Q: What is the starting design, and how does it sit?

A: It is a nanobody against an immunity protein 40 domain-containing protein from Pseudomonas. All structures and effects on binding here come from computation, not experiment.

Q: Take these sequences, numbered sequentially along each chain.

Target: MVIFWSEEIDAILDAGDSLESSGVRNWALTPVQAIDAIVRLSDAGVAILGGDVYVLGLGHVEQDYNSWFCNKDNFESEADFVVRSALEAREYVECYGVSNDGVFFALVPRA

Starting nanobody: QVQLQESGGGLVQAGGSLRLSCAASGNLFSLPAVGWYRQAPGKEREFVAAIFRDGDTYYADSVKGRFTISRDNAKNTVYLQMNSLKPEDTAVYYCASKARGYWGQGTQVTVSS

The predicted pose of the binder on its target:
């Protein structure tokens, strides 16, 4: 079994489609899958450092070159960072529309 | 395009309460979430609380149990009820839709000891 992040994190993220065929050790999540994964990562105490956007093109997902990042602030506790990074990731995903079936997200957990 | 404007700041003694308002000039539902952030002099801006369009709320640990974020869709306004205020809550408070890059101008909250 190939682990990308950790057994726990991979078990959350593997709801999406593997990006290994594109040379990426991650999964492409629909907006609904991404929001569910964000909640589960936050519940597990895992911060989200950002993510990459993929779009459906020519019968496969491909990188859209849009991304976001979320760095821990100075003096911010780890627990506060987990909460803030989850809300920022969710807000970014929801900007694309929860019902948008042409967009996918690869989340970058703090492993 | 949505503009955000804070109001309700002021001077209050420790233990007191204030209610901040964030009025939106456009449709509040076009924003997935609206949050409150604060910045004390010489410090970085920090997250306080956020409310999503579906009503889910998030809070920083330092304000949990004392602050309540809420939304009134009819008034196109987000509120931050701040109870049991402490001197360390002194800051300029901003409302924002961070993913859209929309920020208000800020409202000063000063908590005296």
């Amino acid at each position: 079994m190939v682990i990308f992040w950790s057994e726990e994190i991979d078990a959350i993220l593997d709801a999406g489609d593997s990006l290994e065929s594109s040379g990426v050790r991650n999964w492409a999540l629909t907006p609904v899958q991404a929001i569910d994964a964000i909640v589960r990562l936050s519940d597990a105490g895992v911060a989200i450092l950002g993510g990459d956007v993929y779009v459906l093109g020519l019968g496969h997902v491909e990188q859209d070159y849009n991304s976001w990042f979320c760095n821990k602030d100075n003096f911010e506790s780890e627990a506060d960072f987990v909460v803030r990074s989850a809300l920022e990731a969710r807000e970014y995903v929801e900007c694309y529309g929860v019902s948008n079936d042409g967009v996918f997200f690869a989340l970058v957990p703090r492993a | 395009q949505v503009q955000l404007q804070e109001s309700g700041g002021g001077l209050v003694q420790a233990g007191g309460s204030l209610r901040l308002s964030c009025a939106a000039s456009g449709n509040l539902f076009s924003l997935p979430a609206v949050g409150w952030y604060r910045q004390a002099p010489g410090k970085e801006r920090e997250f306080v609380a956020a409310i999503f369009r579906d009503g889910d709320t998030y809070y920083a640990d330092s304000v949990k149990g004392r602050f309540t974020i809420s939304r009134d869709n009819a008034k196109n306004t987000v509120y931050l009820q701040m109870n049991s205020l402490k001197p360390e809550d002194t800051a300029v408070y901003y409302c924002a839709s961070k993913a859209r890059g929309y920020w208000g101008q800020g409202t000063q909250v000063t908590v005296s000891s």

Which parts meet?

A: The nanobody lies along a target helix running from Asp80 to Cys95. Its Phe47, Ala50, Phe52 and Tyr58 gather around the target's Leu87. Its Asp54 and Asp56 form salt bridges with the target's Arg90, and its Lys98 forms one with Glu88.

Q: The first step changes the binder's Asp54, in CDR2 and paired with Arg90, to Glu. What does that do to affinity?

A: It lowers predicted affinity. The salt bridge survives and the binder's Arg53 gains one with the target's Glu94, but the longer acid also approaches Glu94, probably causing repulsion.

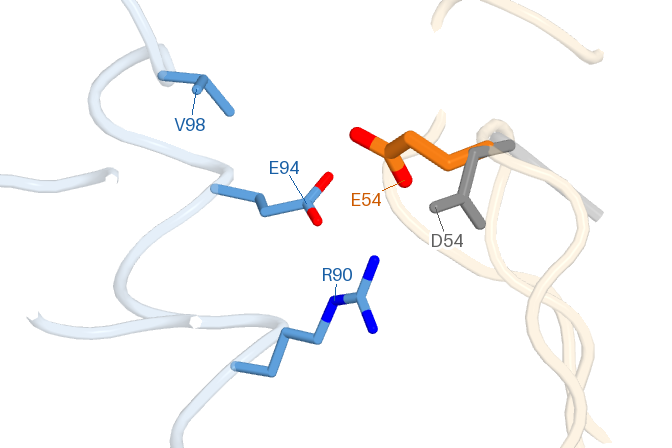
Asp54 to Glu near the target's Arg90, Glu94 and Val98, with the old side chain gray, the new one orange and target residues blue. These views use one predicted model apiece and draw its polar contacts as dashes; some don't hold up in repeat predictions, and the text doesn't count them.

Q: The binder's Tyr59, in CDR2, only grazes the target's Val83. Is binding preserved with Tyr59 to Phe?

A: Preserved and improved, in the prediction, so this becomes the running best. Without the hydroxyl, the ring still just brushes Val83, and the contacts don't explain the gain.

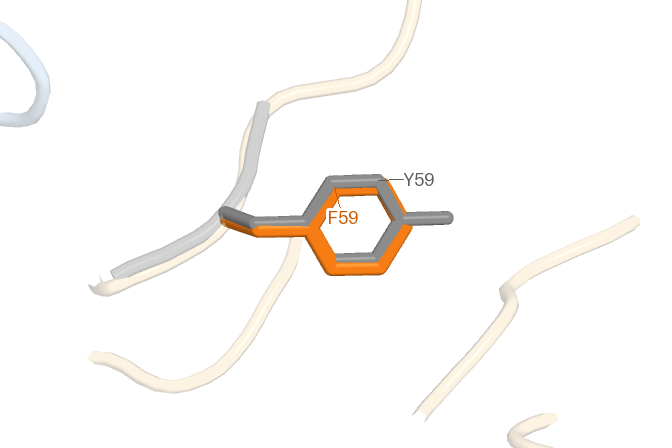
Tyr59 to Phe, with no target residue near enough to draw.

Q: The binder's Phe52, in CDR2, rests against Leu87, Arg90, Glu91 and Glu94. Is Phe52 to Val deleterious?

A: No, it is predicted to be neutral, and Phe stays. Val keeps only the Arg90 contact, but the binder's Tyr58 reaches the target's Ala86 and Arg53 pairs with Glu94, which may compensate.

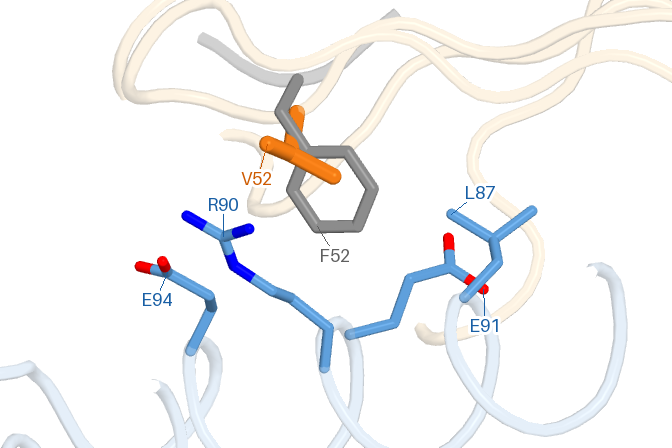
Phe52 to Val beside the target's Leu87, Arg90, Glu91 and Glu94.

Q: The binder's Arg53, also in CDR2, has just a glancing contact with Glu94. What does Arg53 to Tyr do?

A: It lowers computed affinity, although the ring lies against Glu94. A bulky aromatic may be a poor replacement for a flexible, positive side chain beside that acid.

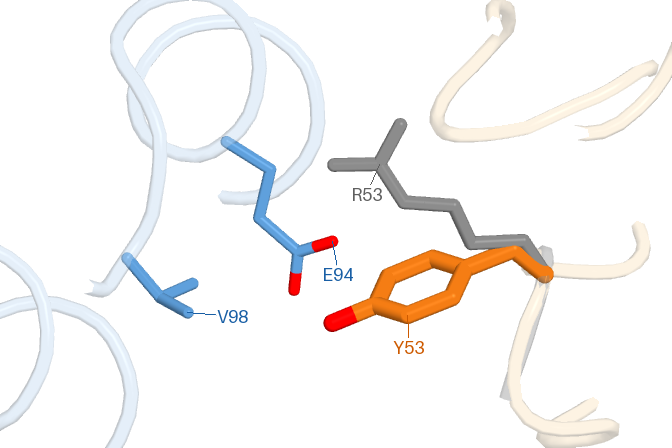
Arg53 to Tyr near the target's Glu94 and Val98.

Q: Phe52 still spans Leu87, Arg90, Glu91 and Glu94. Is binding preserved with Phe52 to His?

A: No, predicted binding falls sharply. His hydrogen-bonds to Arg90 and Glu94 but stops packing against Leu87 and Glu91, and the binder's Lys98 and Ala99 lose their backbone hydrogen bonds to Glu91. Since Val is tolerated, polarity seems a likelier problem than smaller size.

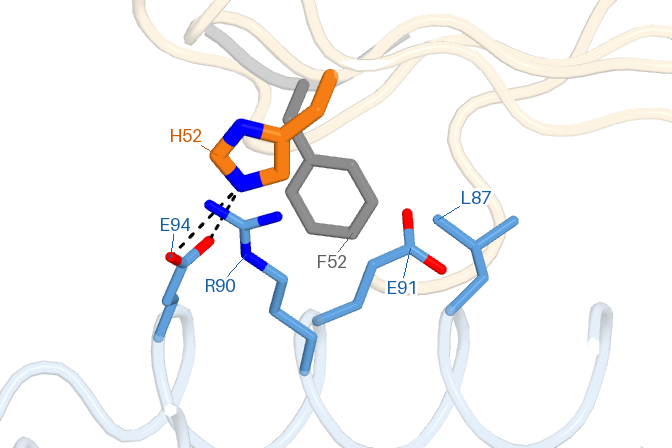
Phe52 to His among the target's Leu87, Arg90, Glu91 and Glu94.

Q: The binder's Ala50, in CDR2, sits against Leu87. Is Ala50 to Gly deleterious?

A: Yes, the model finds it deleterious. Gly hardly reaches Leu87, and the binder's Glu44 loses contact with the target's Phe75. In these surroundings, removing the methyl group may leave a gap.

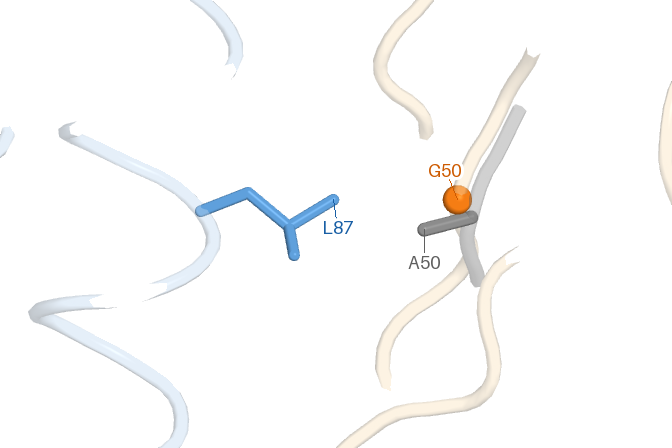
Ala50 to Gly next to the target's Leu87.

Q: The binder's Arg100, in CDR3, leans on the target's Cys95. What does Arg100 to Gln do to affinity?

A: Nothing meaningful; predicted affinity holds steady, and Arg stays. Gln keeps the Cys95 contact, which suggests that the charge is dispensable.

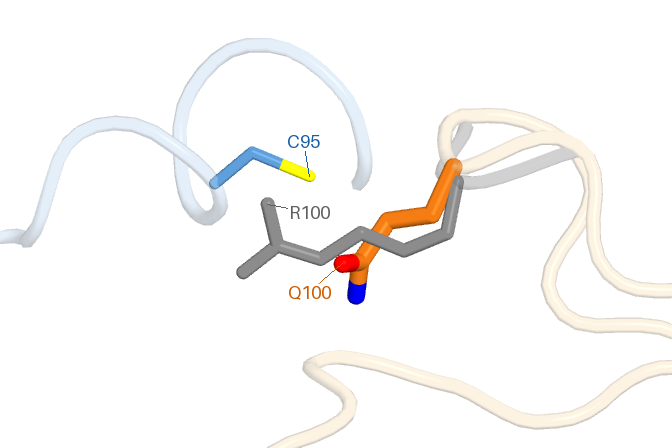
Arg100 to Gln beside the target's Cys95.

Q: Is binding preserved with Arg100 to Leu, at that same contact with Cys95?

A: Yes, it is essentially preserved in the model, and the running best is unchanged. Leu also rests on Cys95, so this contact seems to accept charged, polar and hydrophobic side chains alike.

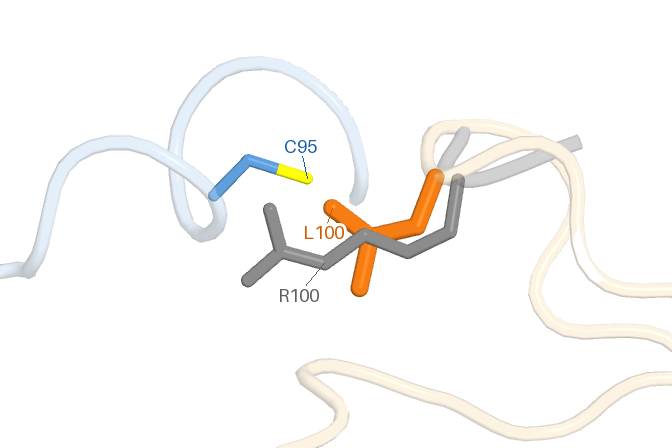
Arg100 to Leu beside the target's Cys95.

Q: The next step combines Phe52 to Val, Arg53 to Leu and Ala99 to Val. The binder's Phe52 covers Leu87, Arg90, Glu91 and Glu94, Arg53 skims Glu94, and Ala99, in CDR3, touches Glu91 and hydrogen-bonds to it through the backbone. Is the combination deleterious?

A: No, it is predicted to be advantageous, and all three substitutions carry forward. Val52 touches only Arg90, Leu53 still skims Glu94, and Val99 keeps its hold on Glu91 while reaching the target's Tyr92. Tyr58 gains Ala86, though Lys98 loses its backbone bond to Glu91. The added nonpolar packing may help, but no single substitution can be credited.

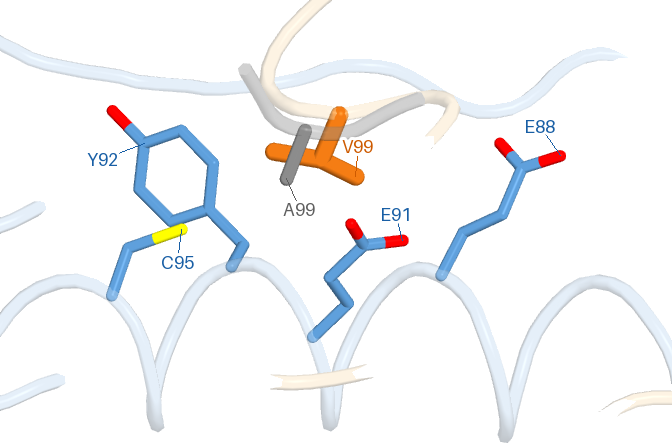
Ala99 to Val near the target's Glu88, Glu91, Tyr92 and Cys95.

Q: The binder's Lys98, in CDR3, lies against Glu88 and pairs with it, close to the target's like-charged Arg84. What does Lys98 to Asn do?

A: It greatly lowers predicted affinity. Asn manages only a hydrogen bond to Glu88. The lost salt bridge and packing probably outweigh any relief from repulsion by Arg84.

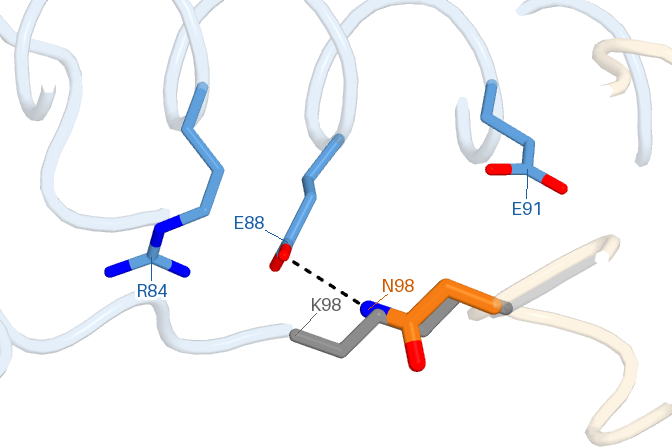
Lys98 to Asn near the target's Arg84, Glu88 and Glu91.

Q: Ala50 still sits against Leu87, now in a binder with Val52, Leu53 and Val99. Is binding preserved with Ala50 to Gly here?

A: Preserved and improved, by the prediction, so Gly50 joins the running best. Gly again has little contact with Leu87, but this time the binder's framework Phe47 reaches Val83. The missing methyl may let the remodelled surface settle differently, so the same substitution has opposite effects in different backgrounds.

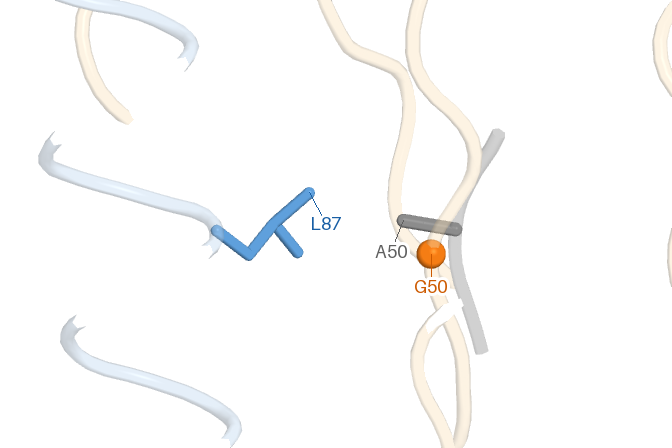
Ala50 to Gly next to the target's Leu87.

Q: The binder's Ala33, in CDR1, nestles against Glu91. Is Ala33 to Arg deleterious?

A: Yes, severely so in the model. Arg forms a salt bridge with Glu94 but gives up Glu91. The binder's Pro32 leaves Glu94 and Cys95, and Val99 loses its backbone bond to Glu91. The long side chain probably disturbs a close fit.

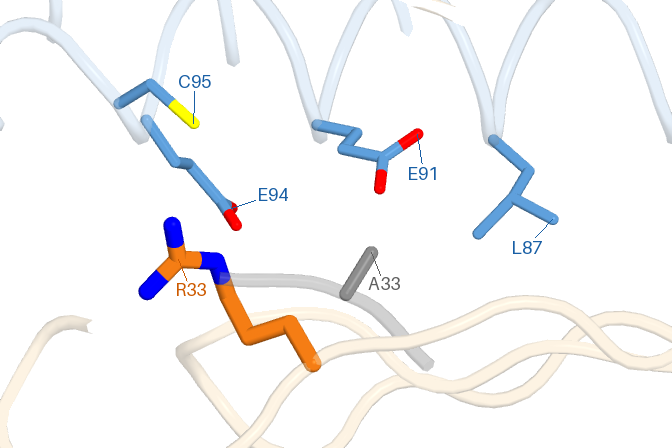
Ala33 to Arg among the target's Leu87, Glu91, Glu94 and Cys95.

Q: What does Ala33 to Pro do, at that same spot against Glu91?

A: Predicted affinity holds steady, and Ala stays. Pro touches both Glu91 and Glu94, and Leu53 engages Glu94. However, Pro32 loses the same contacts as before, and the binder's Ser97 loses its hydrogen bond to Glu91. A compact residue seems to fit, with gains and losses cancelling.

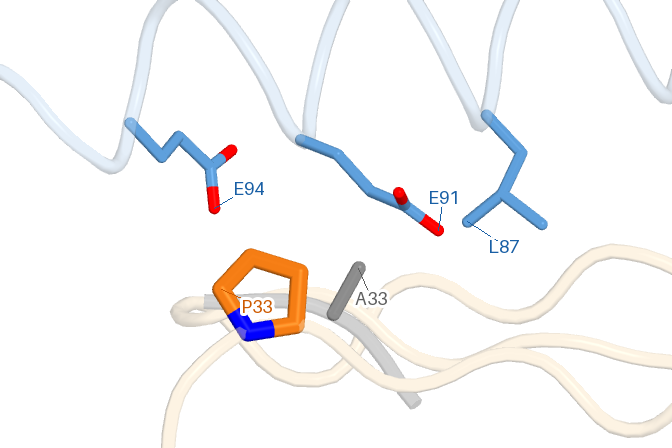
Ala33 to Pro near the target's Leu87, Glu91 and Glu94.

Q: The binder's Val52 rests on Arg90 alone. Is binding preserved with Val52 to Phe, the original residue?

A: No, computed binding is much reduced. The ring recovers Leu87, Glu91 and Glu94, but the hydrogen bonds from Tyr58 to Arg90 and from the Val99 backbone to Glu91 disappear. Phe and Val were interchangeable earlier, so the ring's bulk probably conflicts with the substitutions adopted since.

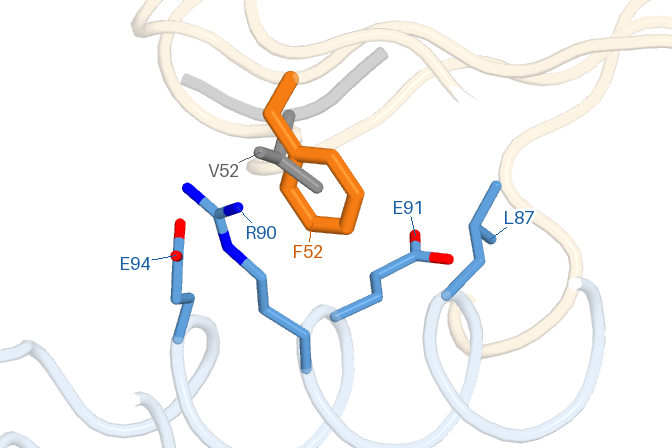
Val52 to Phe beside the target's Leu87, Arg90, Glu91 and Glu94.

Q: The binder's Tyr58, in CDR2, covers Val83, Ala86 and Leu87 and hydrogen-bonds to Arg90. Is Tyr58 to Phe deleterious?

A: No, the predicted effect is neutral, and Tyr stays. Phe keeps the packing without the hydrogen bond, suggesting that the ring matters more than the hydroxyl.

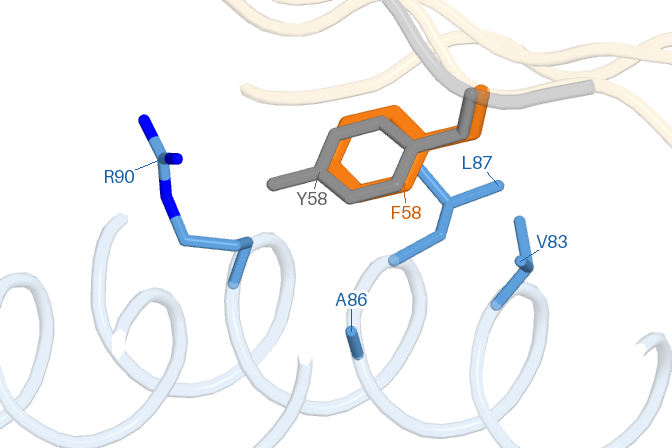
Tyr58 to Phe by the target's Val83, Ala86, Leu87 and Arg90.

Q: Another step combines Asp56 to Thr, Tyr58 to Val and Phe59 to Leu, all in CDR2. Asp56 pairs with Arg90, Tyr58 bonds to Arg90 and covers Val83, Ala86 and Leu87, and Phe59 brushes Val83. What happens to affinity?

A: Predicted affinity drops steeply, and the binder cannot be placed reliably enough to describe new contacts. Losing a charge partner and aromatic cover together is a plausible cause, but the substitutions cannot be judged separately.

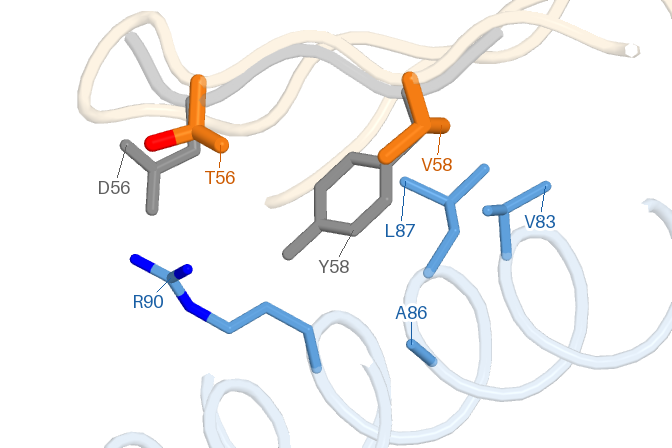
Tyr58 to Val and Asp56 to Thr near the target's Val83, Ala86, Leu87 and Arg90.

Q: Which design is best overall?

A: The one carrying Ala50 to Gly, Phe52 to Val, Arg53 to Leu, Tyr59 to Phe and Ala99 to Val. It is predicted to bind far better than the start, with a confidently modelled interface.

Its sequence is: QVQLQESGGGLVQAGGSLRLSCAASGNLFSLPAVGWYRQAPGKEREFVAGIVLDGDTYFADSVKGRFTISRDNAKNTVYLQMNSLKPEDTAVYYCASKVRGYWGQGTQVTVSS

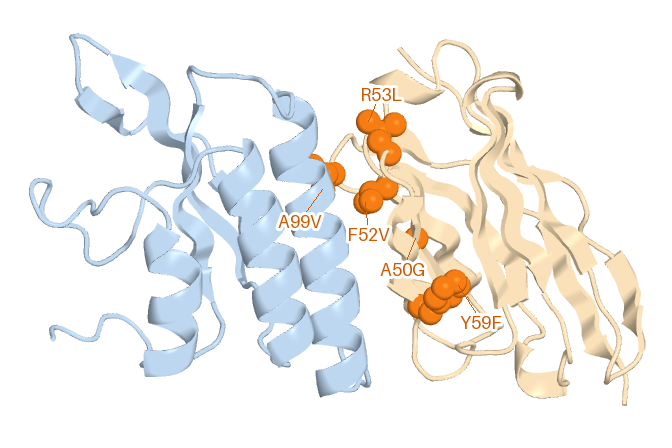
The final complex, with the target pale blue, the binder pale orange and side chains that differ from the start as orange spheres.

Q: What does this target want from a binder?

A: The predictions favor aromatic cover for the hydrophobic patch on its helix, with complementary charges alongside. The binder's Phe47 and a Tyr or Phe at position 58 cover the target's Val83 and Leu87. Asp54 and Asp56 meet the target's Arg90, and Lys98 pairs with Glu88. Compact residues suit position 33 and apparently 99, both against Glu91, while position 100 is permissive.

Small side chains at 50 and 52 are favored in combination with Leu53 and Val99, but neither helps when introduced alone. The predictions argue against Arg at 33, His at 52, Tyr at 53, Glu at 54, Asn at 98, and replacing Asp56 and the rings at 58 and 59 all at once. Once the neighboring positions are remodelled, they also disfavor a bulky Phe at 52, despite its broader contact with the helix.